# Fitting a minibinder to 3-oxoadipate CoA-transferase subunit A

How do you grip a surface made mostly of loops, where greasy side chains lie among charges and exposed backbone? Covering the nonpolar patches risks stripping water from polar groups, which then need new partners. That is the problem posed by this site on 3-oxoadipate CoA-transferase subunit A from Pseudomonadota.

Target: MKQTTLEQAARLVGNDQIVTIGGTLSQRIPAAMVRELARQGVKGLHLVKASPGFDADVLAAGGCLASVRAGMVTLEQPFGMAPNFRKAAERGELEVIENACPAVMASLQAAAFGLPFQAVAGFAGSDVPSIAPFATVKDPFTGNDTLVVPAIRPDWAILHVHEADVRGNARIYGTPVWDRLMSRAAKRVILTAEKIVDTSHFVAQPEMTIIPELFVEAVVHAPGGAWPTAVFDRYDIDEPAMRHYLELSRTPEGFRKYLEETASHDRRALGAAA

Starting binder, 78 residues in three helices: MSLLEIALDELEQAIDNKDAIYGDEQAMMGLFLLMKYLAQNDDVDEDDEKKFWKYYRKFVQTGDFDYALKILKTYRKR

The two are predicted to dock like this:
Amino acid sequence: MKQTTLEQAARLVGNDQIVTIGGTLSQRIPAAMVRELARQGVKGLHLVKASPGFDADVLAAGGCLASVRAGMVTLEQPFGMAPNFRKAAERGELEVIENACPAVMASLQAAAFGLPFQAVAGFAGSDVPSIAPFATVKDPFTGNDTLVVPAIRPDWAILHVHEADVRGNARIYGTPVWDRLMSRAAKRVILTAEKIVDTSHFVAQPEMTIIPELFVEAVVHAPGGAWPTAVFDRYDIDEPAMRHYLELSRTPEGFRKYLEETASHDRRALGAAA
Amino acid sequence: MSLLEIALDELEQAIDNKDAIYGDEQAMMGLFLLMKYLAQNDDVDEDDEKKFWKYYRKFVQTGDFDYALKILKTYRKR
């Protein structure tokens, strides 16, 4: 039985570790877990993700990040760029390693498949300045130069899902984005779930399991756990709440107030039922 | 080959392979390359960019590749 509290799940993430985080921009971010990491003062994290948004911004506001390897960081329209991430990068408080999304994802694919590196197709001869090859190899079958990137294996994948069981099986409805890949690339997975369902739900249709229990270390029942970001078929982006976050997080004192005022929301799922 | 052409080729391949196990992940790669193009270029059509964000969100939410196709057609006006 892998079900635990939000606080205990966040303690699994140590300083200086490599993390990848599910969802994309302001869609299905494990926001409760991200806020809890900041509350607990985790530092030195290396975030590897093609499409950070709210997650990177909160972690930057909390001083949690040593580096971000990403293709694009934004909160989406109408919220614009991620302001706390941007400020931290401009101040030199974190290192930004800009890659194209395919290069970041190829590094995770290599880890998921147990490969030392992975080819990134489609960029040979292009002027894409955001793609900085880690190396070029000669393709032994065509003779052409091929971009390769090294495997990057996160210590943790932190994913918010629609449904999970207590064993760690999980389903994501709509588009899983890269959460399926992330669960296979990382050493271990932490899940936060809108709903905990019986394991028979997964036994009946095992082919529908996006994240199998084998990869999962911990499961947190976290209804509203992506708030203020969206979860398909549950809730939309909460625009007033997002603007409230952006206003409070302008200062370190305001950000700490934000973390304090959201704590009971984030932690309520097991506390009410336990 | 320009960033735009790379993004649209990736998106088109994902749409052609929409029933593959990782088709949605391939589509997301194309969409984020297109986002980077839009962020880097001041002369993009505002109506097209509004369509991009509208259909991007519908695709991310639903997984319905008809929305990915609408994005492709917006930028490849054939």

All structures and outcomes here are computed predictions, untested by experiment. Each trial modifies the best design so far, called the reference, and is compared with it. Residues belong to the binder unless marked as the target's.

## Helix 2 and its neighbours

Problem 1. True or false: I21->T + E25->K + Y56->H would outperform the reference.

Solution. False: predicted binding is far worse. In the reference, helix 2 engages target R180 through I21's backbone and an E25 salt bridge, while Y56 on helix 3 hydrogen-bonds to target T24. The variant finds no reliable placement. Lysine facing arginine plausibly causes repulsion, though nothing isolates that effect.

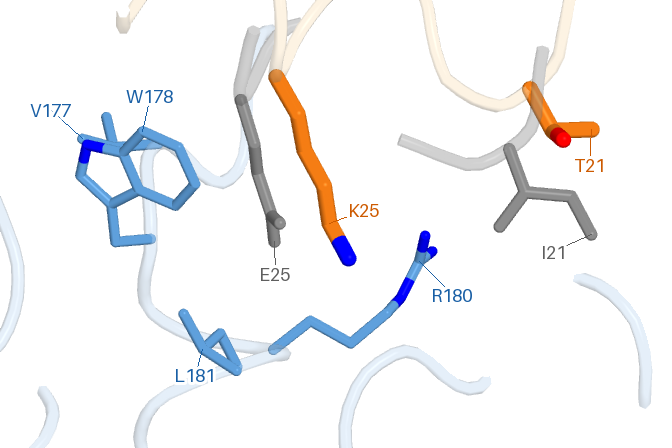
E25->K and I21->T near target W178 and R180, with old side chains gray, new ones orange and target residues blue. Each close-up shows one of several predicted models, with close polar atoms joined by dashes; the text counts only contacts that most of the models share.

Problem 2. With L3->A + K36->F + W53->L, would predicted binding remain the same?

Solution. Yes, roughly. Position 36 on helix 2 trades a hydrogen bond to target G71's backbone for packing against target A100, F123 and V128. Position 53 loses its contacts, A3 only grazes the surface, and the binder shifts. Gains and losses may cancel.

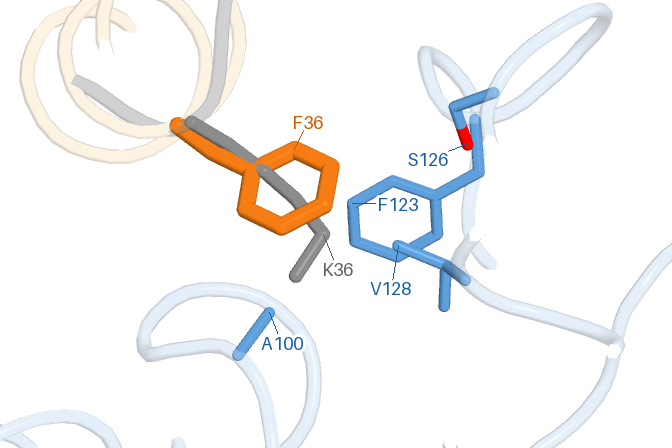
K36->F near target A100, F123 and V128, with the old binder overlaid on the new pose.

## The middle of helix 3

Problem 3. Hypothetically, would I21->D + Y56->M make binding worse or better?

Solution. Far worse, as modelled. D21 loses the backbone bond to target R180, despite its complementary charge. M56 lacks the hydroxyl that reached target T24 and only brushes target L25, which W53 also releases.

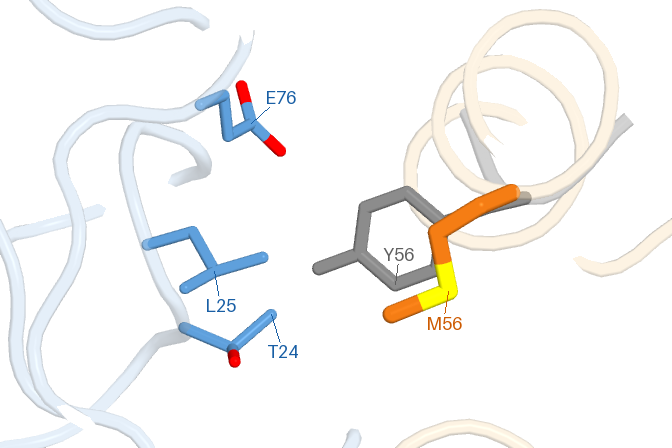
Y56->M near target T24, L25 and E76.

Problem 4. True or false: L3->F + Q61->R would beat the reference.

Solution. False: it is predicted to underperform. Position 61 exchanges packing on target F232 for a salt bridge with target D236, while position 3 stays unengaged. Y56's bond to target T24 also disappears. The new ion pair may not repay these losses.

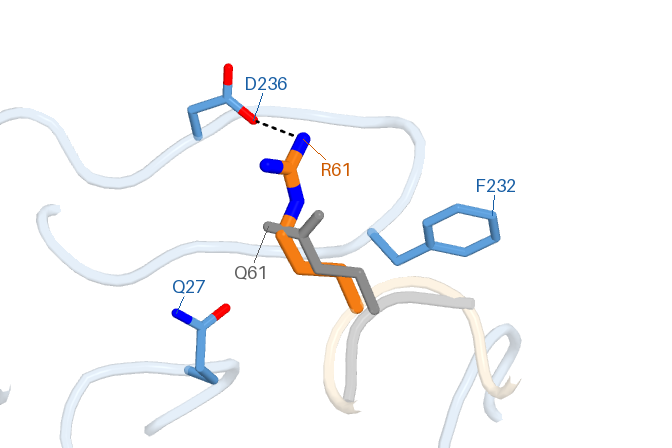
Q61->R near target F232 and D236.

## The nonpolar faces of helices 1 and 2

Problem 5. If Y22->F + E25->S + F32->Q were the only difference, would binding hold steady?

Solution. No, it is expected to decrease. F32, midway along helix 2, rests on target L25, S51, C101 and W178. Glutamine bonds to target A50's backbone but abandons the leucine and tryptophan. Meanwhile, both F22 and the short S25 lose contact with target R180.

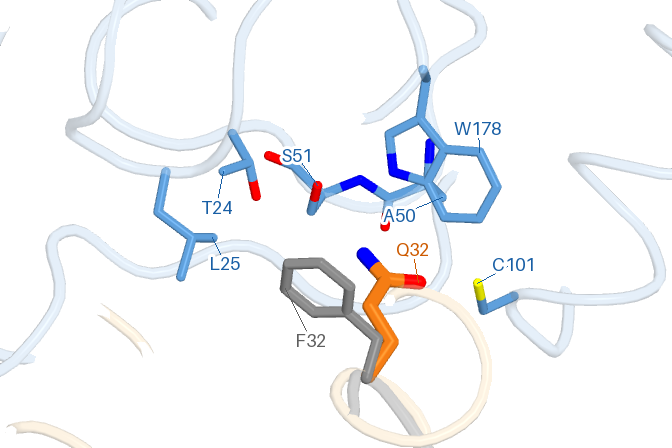
F32->Q near target A50, S51, C101 and W178.

Problem 6. Would I6->F + T62->Q hurt or help?

Solution. Hurt, the prediction says. On helix 1, F6 extends isoleucine's contact with target F123 to target G122 and V128, although L33 leaves target F123. Q62 meets target F232 as threonine did. These contacts do not clearly explain the decline.

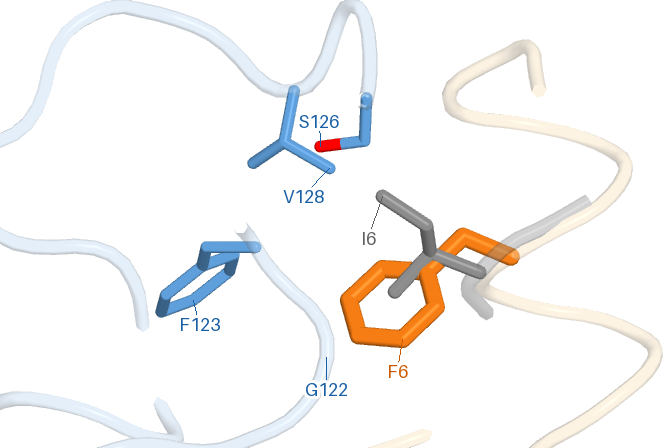
I6->F near target G122, F123 and V128.

Problem 7. True or false: I6->D + E25->D + F32->H would outperform the reference.

Solution. False: they roughly tie in predicted binding. H32 preserves phenylalanine's packing and adds a hydrogen bond to target S51, as suits a polar ring. That may offset D6 hardly reaching target F123, and the shorter D25 keeping target W178 but losing the salt bridge.

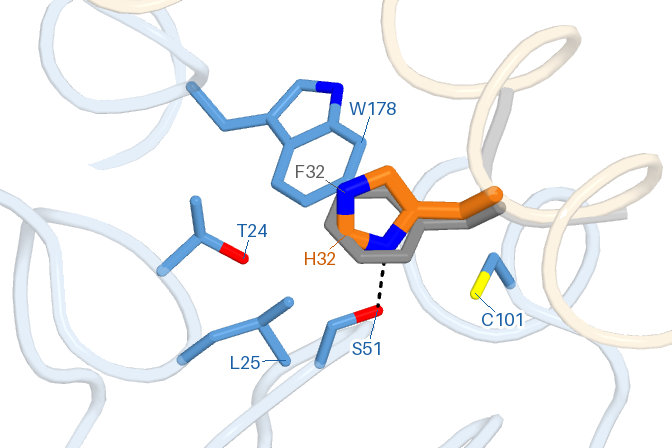
F32->H near target L25, S51, C101 and W178.

## Charged side chains and nearby packing

Problem 8. Would K36->Y + R57->L + F59->L leave binding unchanged?

Solution. No, computed binding falls sharply. Leucine cannot reproduce the salt bridge to target E76 or the hydrogen bond to target Q77's backbone that R57 makes from helix 3. Y36 loses the bond to target G71, while L59 retains its backbone bond to target T175. The lost polar links are likely causes.

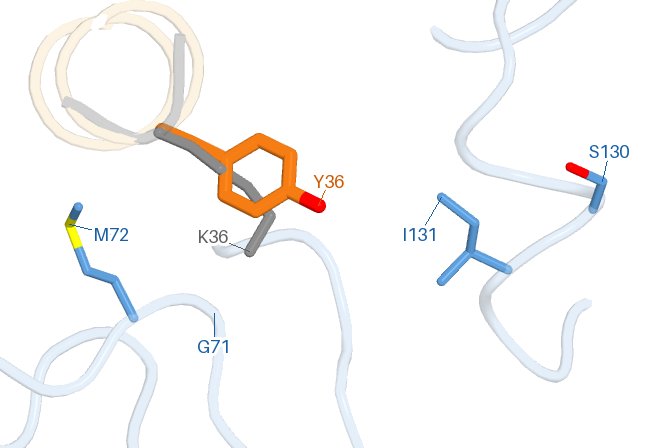
K36->Y near target G71, M72 and I131.

Problem 9. Hypothetically, is E25->H + L33->F + R57->D worse or better?

Solution. Far worse in the prediction, with no dependable pose. Position 25 gives up the charge paired with target R180, position 57 puts an acid where target E76 was met, and position 33 grows bulkier beside target P102. Any could contribute.

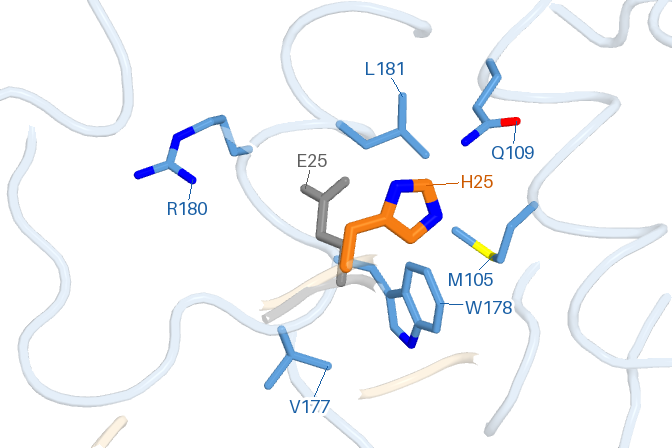
E25->H near target W178, R180 and L181.

Problem 10. True or false: I6->R + E25->M + R57->H would beat the reference.

Solution. False: the predicted result is about level. Both substituted salt bridges disappear, but alternatives emerge. M25 lies against target W178 and L181, and H57 hydrogen-bonds to target E76. R6 leaves target F123 and bonds to target A121's backbone. Those bridges therefore seem replaceable.

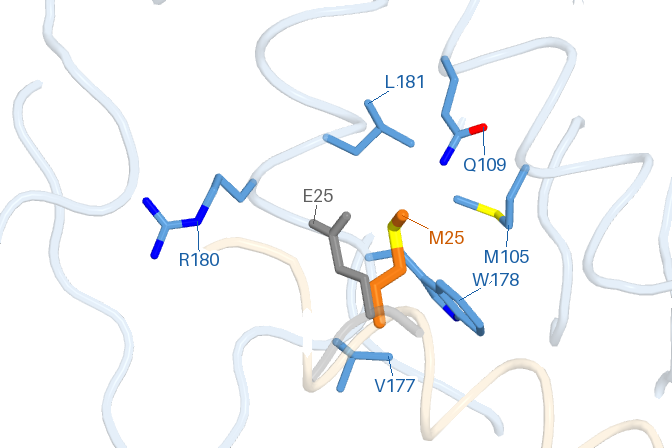
E25->M near target W178, R180 and L181.

## Around target P102 and T175

Problem 11. With L33->F + F59->T, would binding stay the same?

Solution. No, it is predicted to decrease. On helix 2, F33 keeps leucine's contact with target P102 but loses target F123. T59 preserves the backbone bond to target T175. A poorly fitting ring at 33 or lost internal packing at 59 could be responsible.

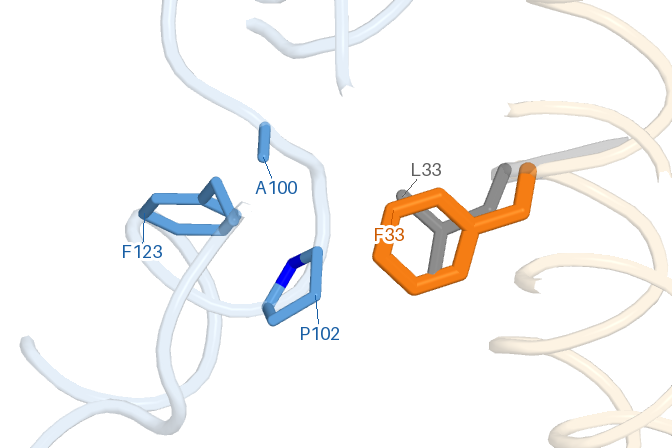
L33->F near target P102 and F123.

Problem 12. Would I6->W + D24->Q make binding worse or better?

Solution. Better, as modelled, and this becomes the reference. Where isoleucine met only target F123, the broad indole also covers target P102, G122 and S126. Q24 surrenders a salt bridge with target R180 to lie along target T175, P176 and V177, hydrogen-bonding to the valine's backbone. Either improved fit could explain the gain.

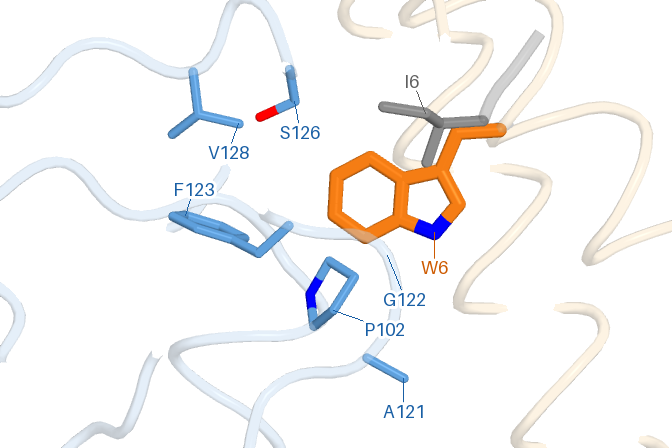
I6->W near target P102, G122, F123 and S126.

Problem 13. True or false: L3->F + Q24->N + K36->R would outperform the new reference.

Solution. False: predicted binding is far weaker. The shorter N24 loses target V177. R36 keeps the salt bridge that lysine now makes with target E98, but drops the bond to target G71. F3 gains target V128, yet precise polar reach seems to matter more.

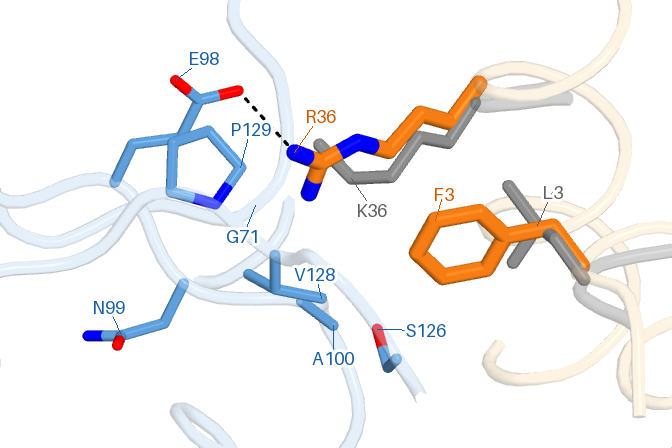
K36->R and L3->F near target G71, E98 and V128.

## Helix 2 along target W178

Problem 14. If Y22->E + M29->V + F32->V were the only difference, would binding remain the same?

Solution. No, it is predicted to increase, and all three substitutions carry forward. Position 22, unengaged in the reference, now forms a salt bridge with target R180. V29 adds target C101 and W178 to methionine's contact with target P102. V32 releases target L25 but keeps target S51 and C101. Smaller side chains may let the helix settle closer, since A39 now reaches target M72.

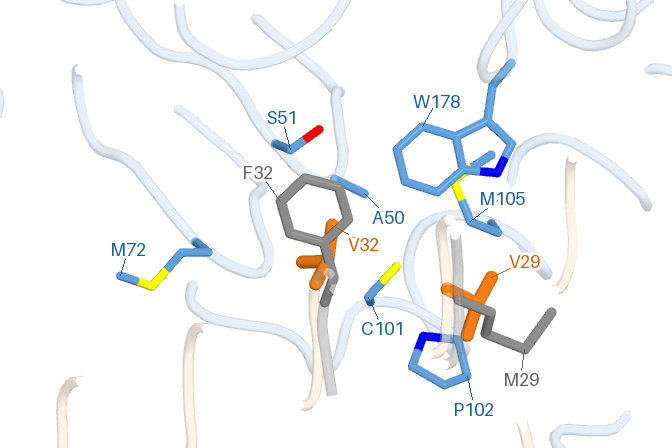
F32->V and M29->V near target S51, C101, P102 and W178.

Problem 15. Hypothetically, would D16->N + Q24->D + M28->F hurt or help?

Solution. Hurt, by the computed comparison. D24 keeps target P176 but loses target T175, while F28 swaps target T24 for T175. The backbone bonds from F59 and G63 to target T175 vanish, perhaps because the ring crowds that loop. Position 16 stays outside the interface.

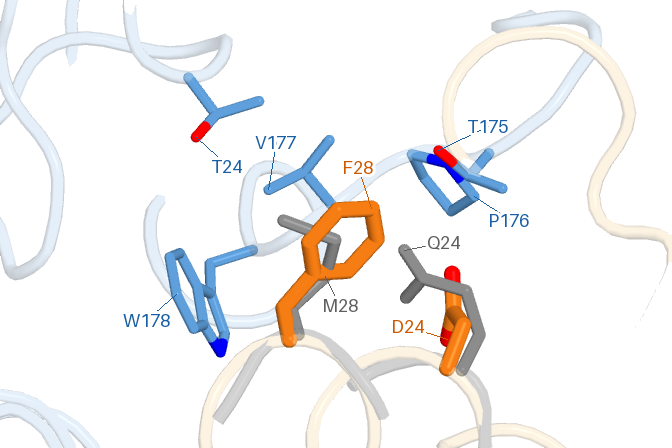
M28->F and Q24->D near target T175, P176 and W178.

## The edges of the interface

Problem 16. True or false: F59->Y + Q61->M + G63->T would beat the reference.

Solution. False: a near tie is predicted. Around the end of helix 3, positions 59 and 63 lose their backbone bonds to target T175, and M61 loosens contact with target F232. New contacts, including T63 with target G174 and Y56 with target E76, may compensate.

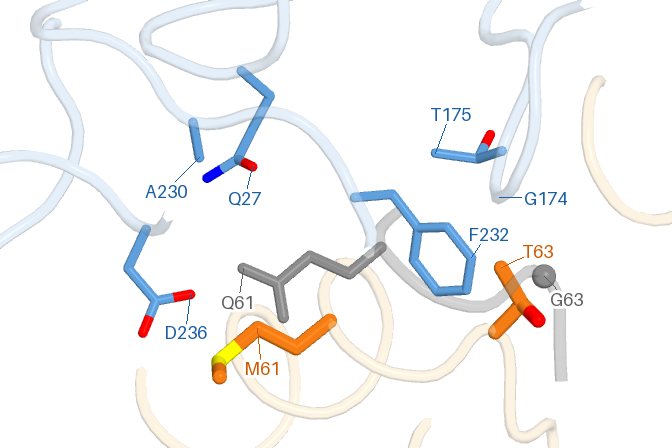
Q61->M and G63->T near target G174, T175 and F232.

Problem 17. Would L3->Y + I21->H leave predicted binding unchanged?

Solution. Yes, approximately. H21 leans on target R180 as isoleucine did. Y3, previously a leucine skimming target D127, gains target V128 while W6 loses it, which looks like an even exchange.

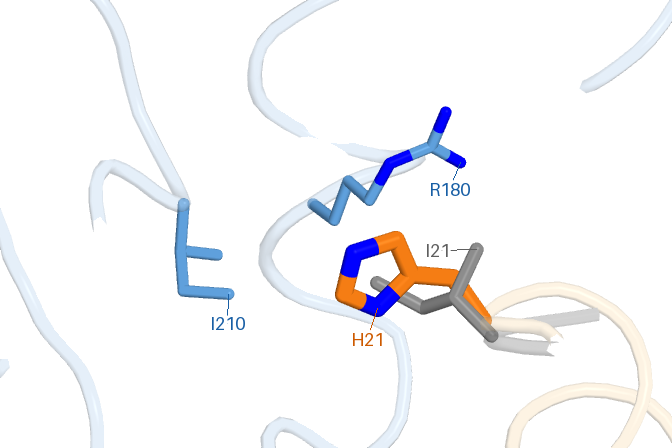
I21->H near target R180 and I210.

## What this target wants

The best design comes from trial 14 and carries I6->W + Y22->E + D24->Q + M29->V + F32->V. It is predicted to bind far better than the start, with a confidently modelled interface.

Final binder: MSLLEWALDELEQAIDNKDAIEGQEQAMVGLVLLMKYLAQNDDVDEDDEKKFWKYYRKFVQTGDFDYALKILKTYRKR

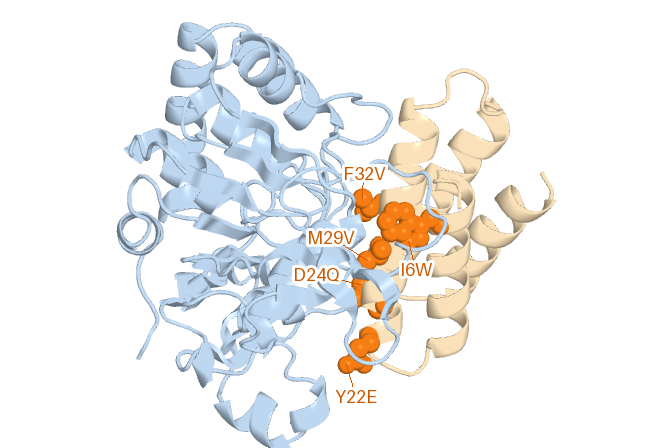
The final complex, with the target pale blue, the binder pale orange and substituted side chains as orange spheres.

Because substitutions came in groups, individual preferences remain inferences. The predictions favor tryptophan at 6 near target P102, methionine at 28 against target W178, and compact valines at 29 and 32 over target C101. Around this nonpolar centre, they favor glutamates at 22 and 25 for target R180, glutamine at 24 along target T175 and P176, and lysine at 36 for target G71 and E98. Helix 3 contributes Y56 for target T24, a hydrogen-bond donor at 57 for target E76, and backbone bonds to target T175.

The predictions caution against shortening Q24, replacing Y56, adding phenylalanine at 28 or 33, or placing lysine at 25 or aspartate at 57, where each would face a like charge.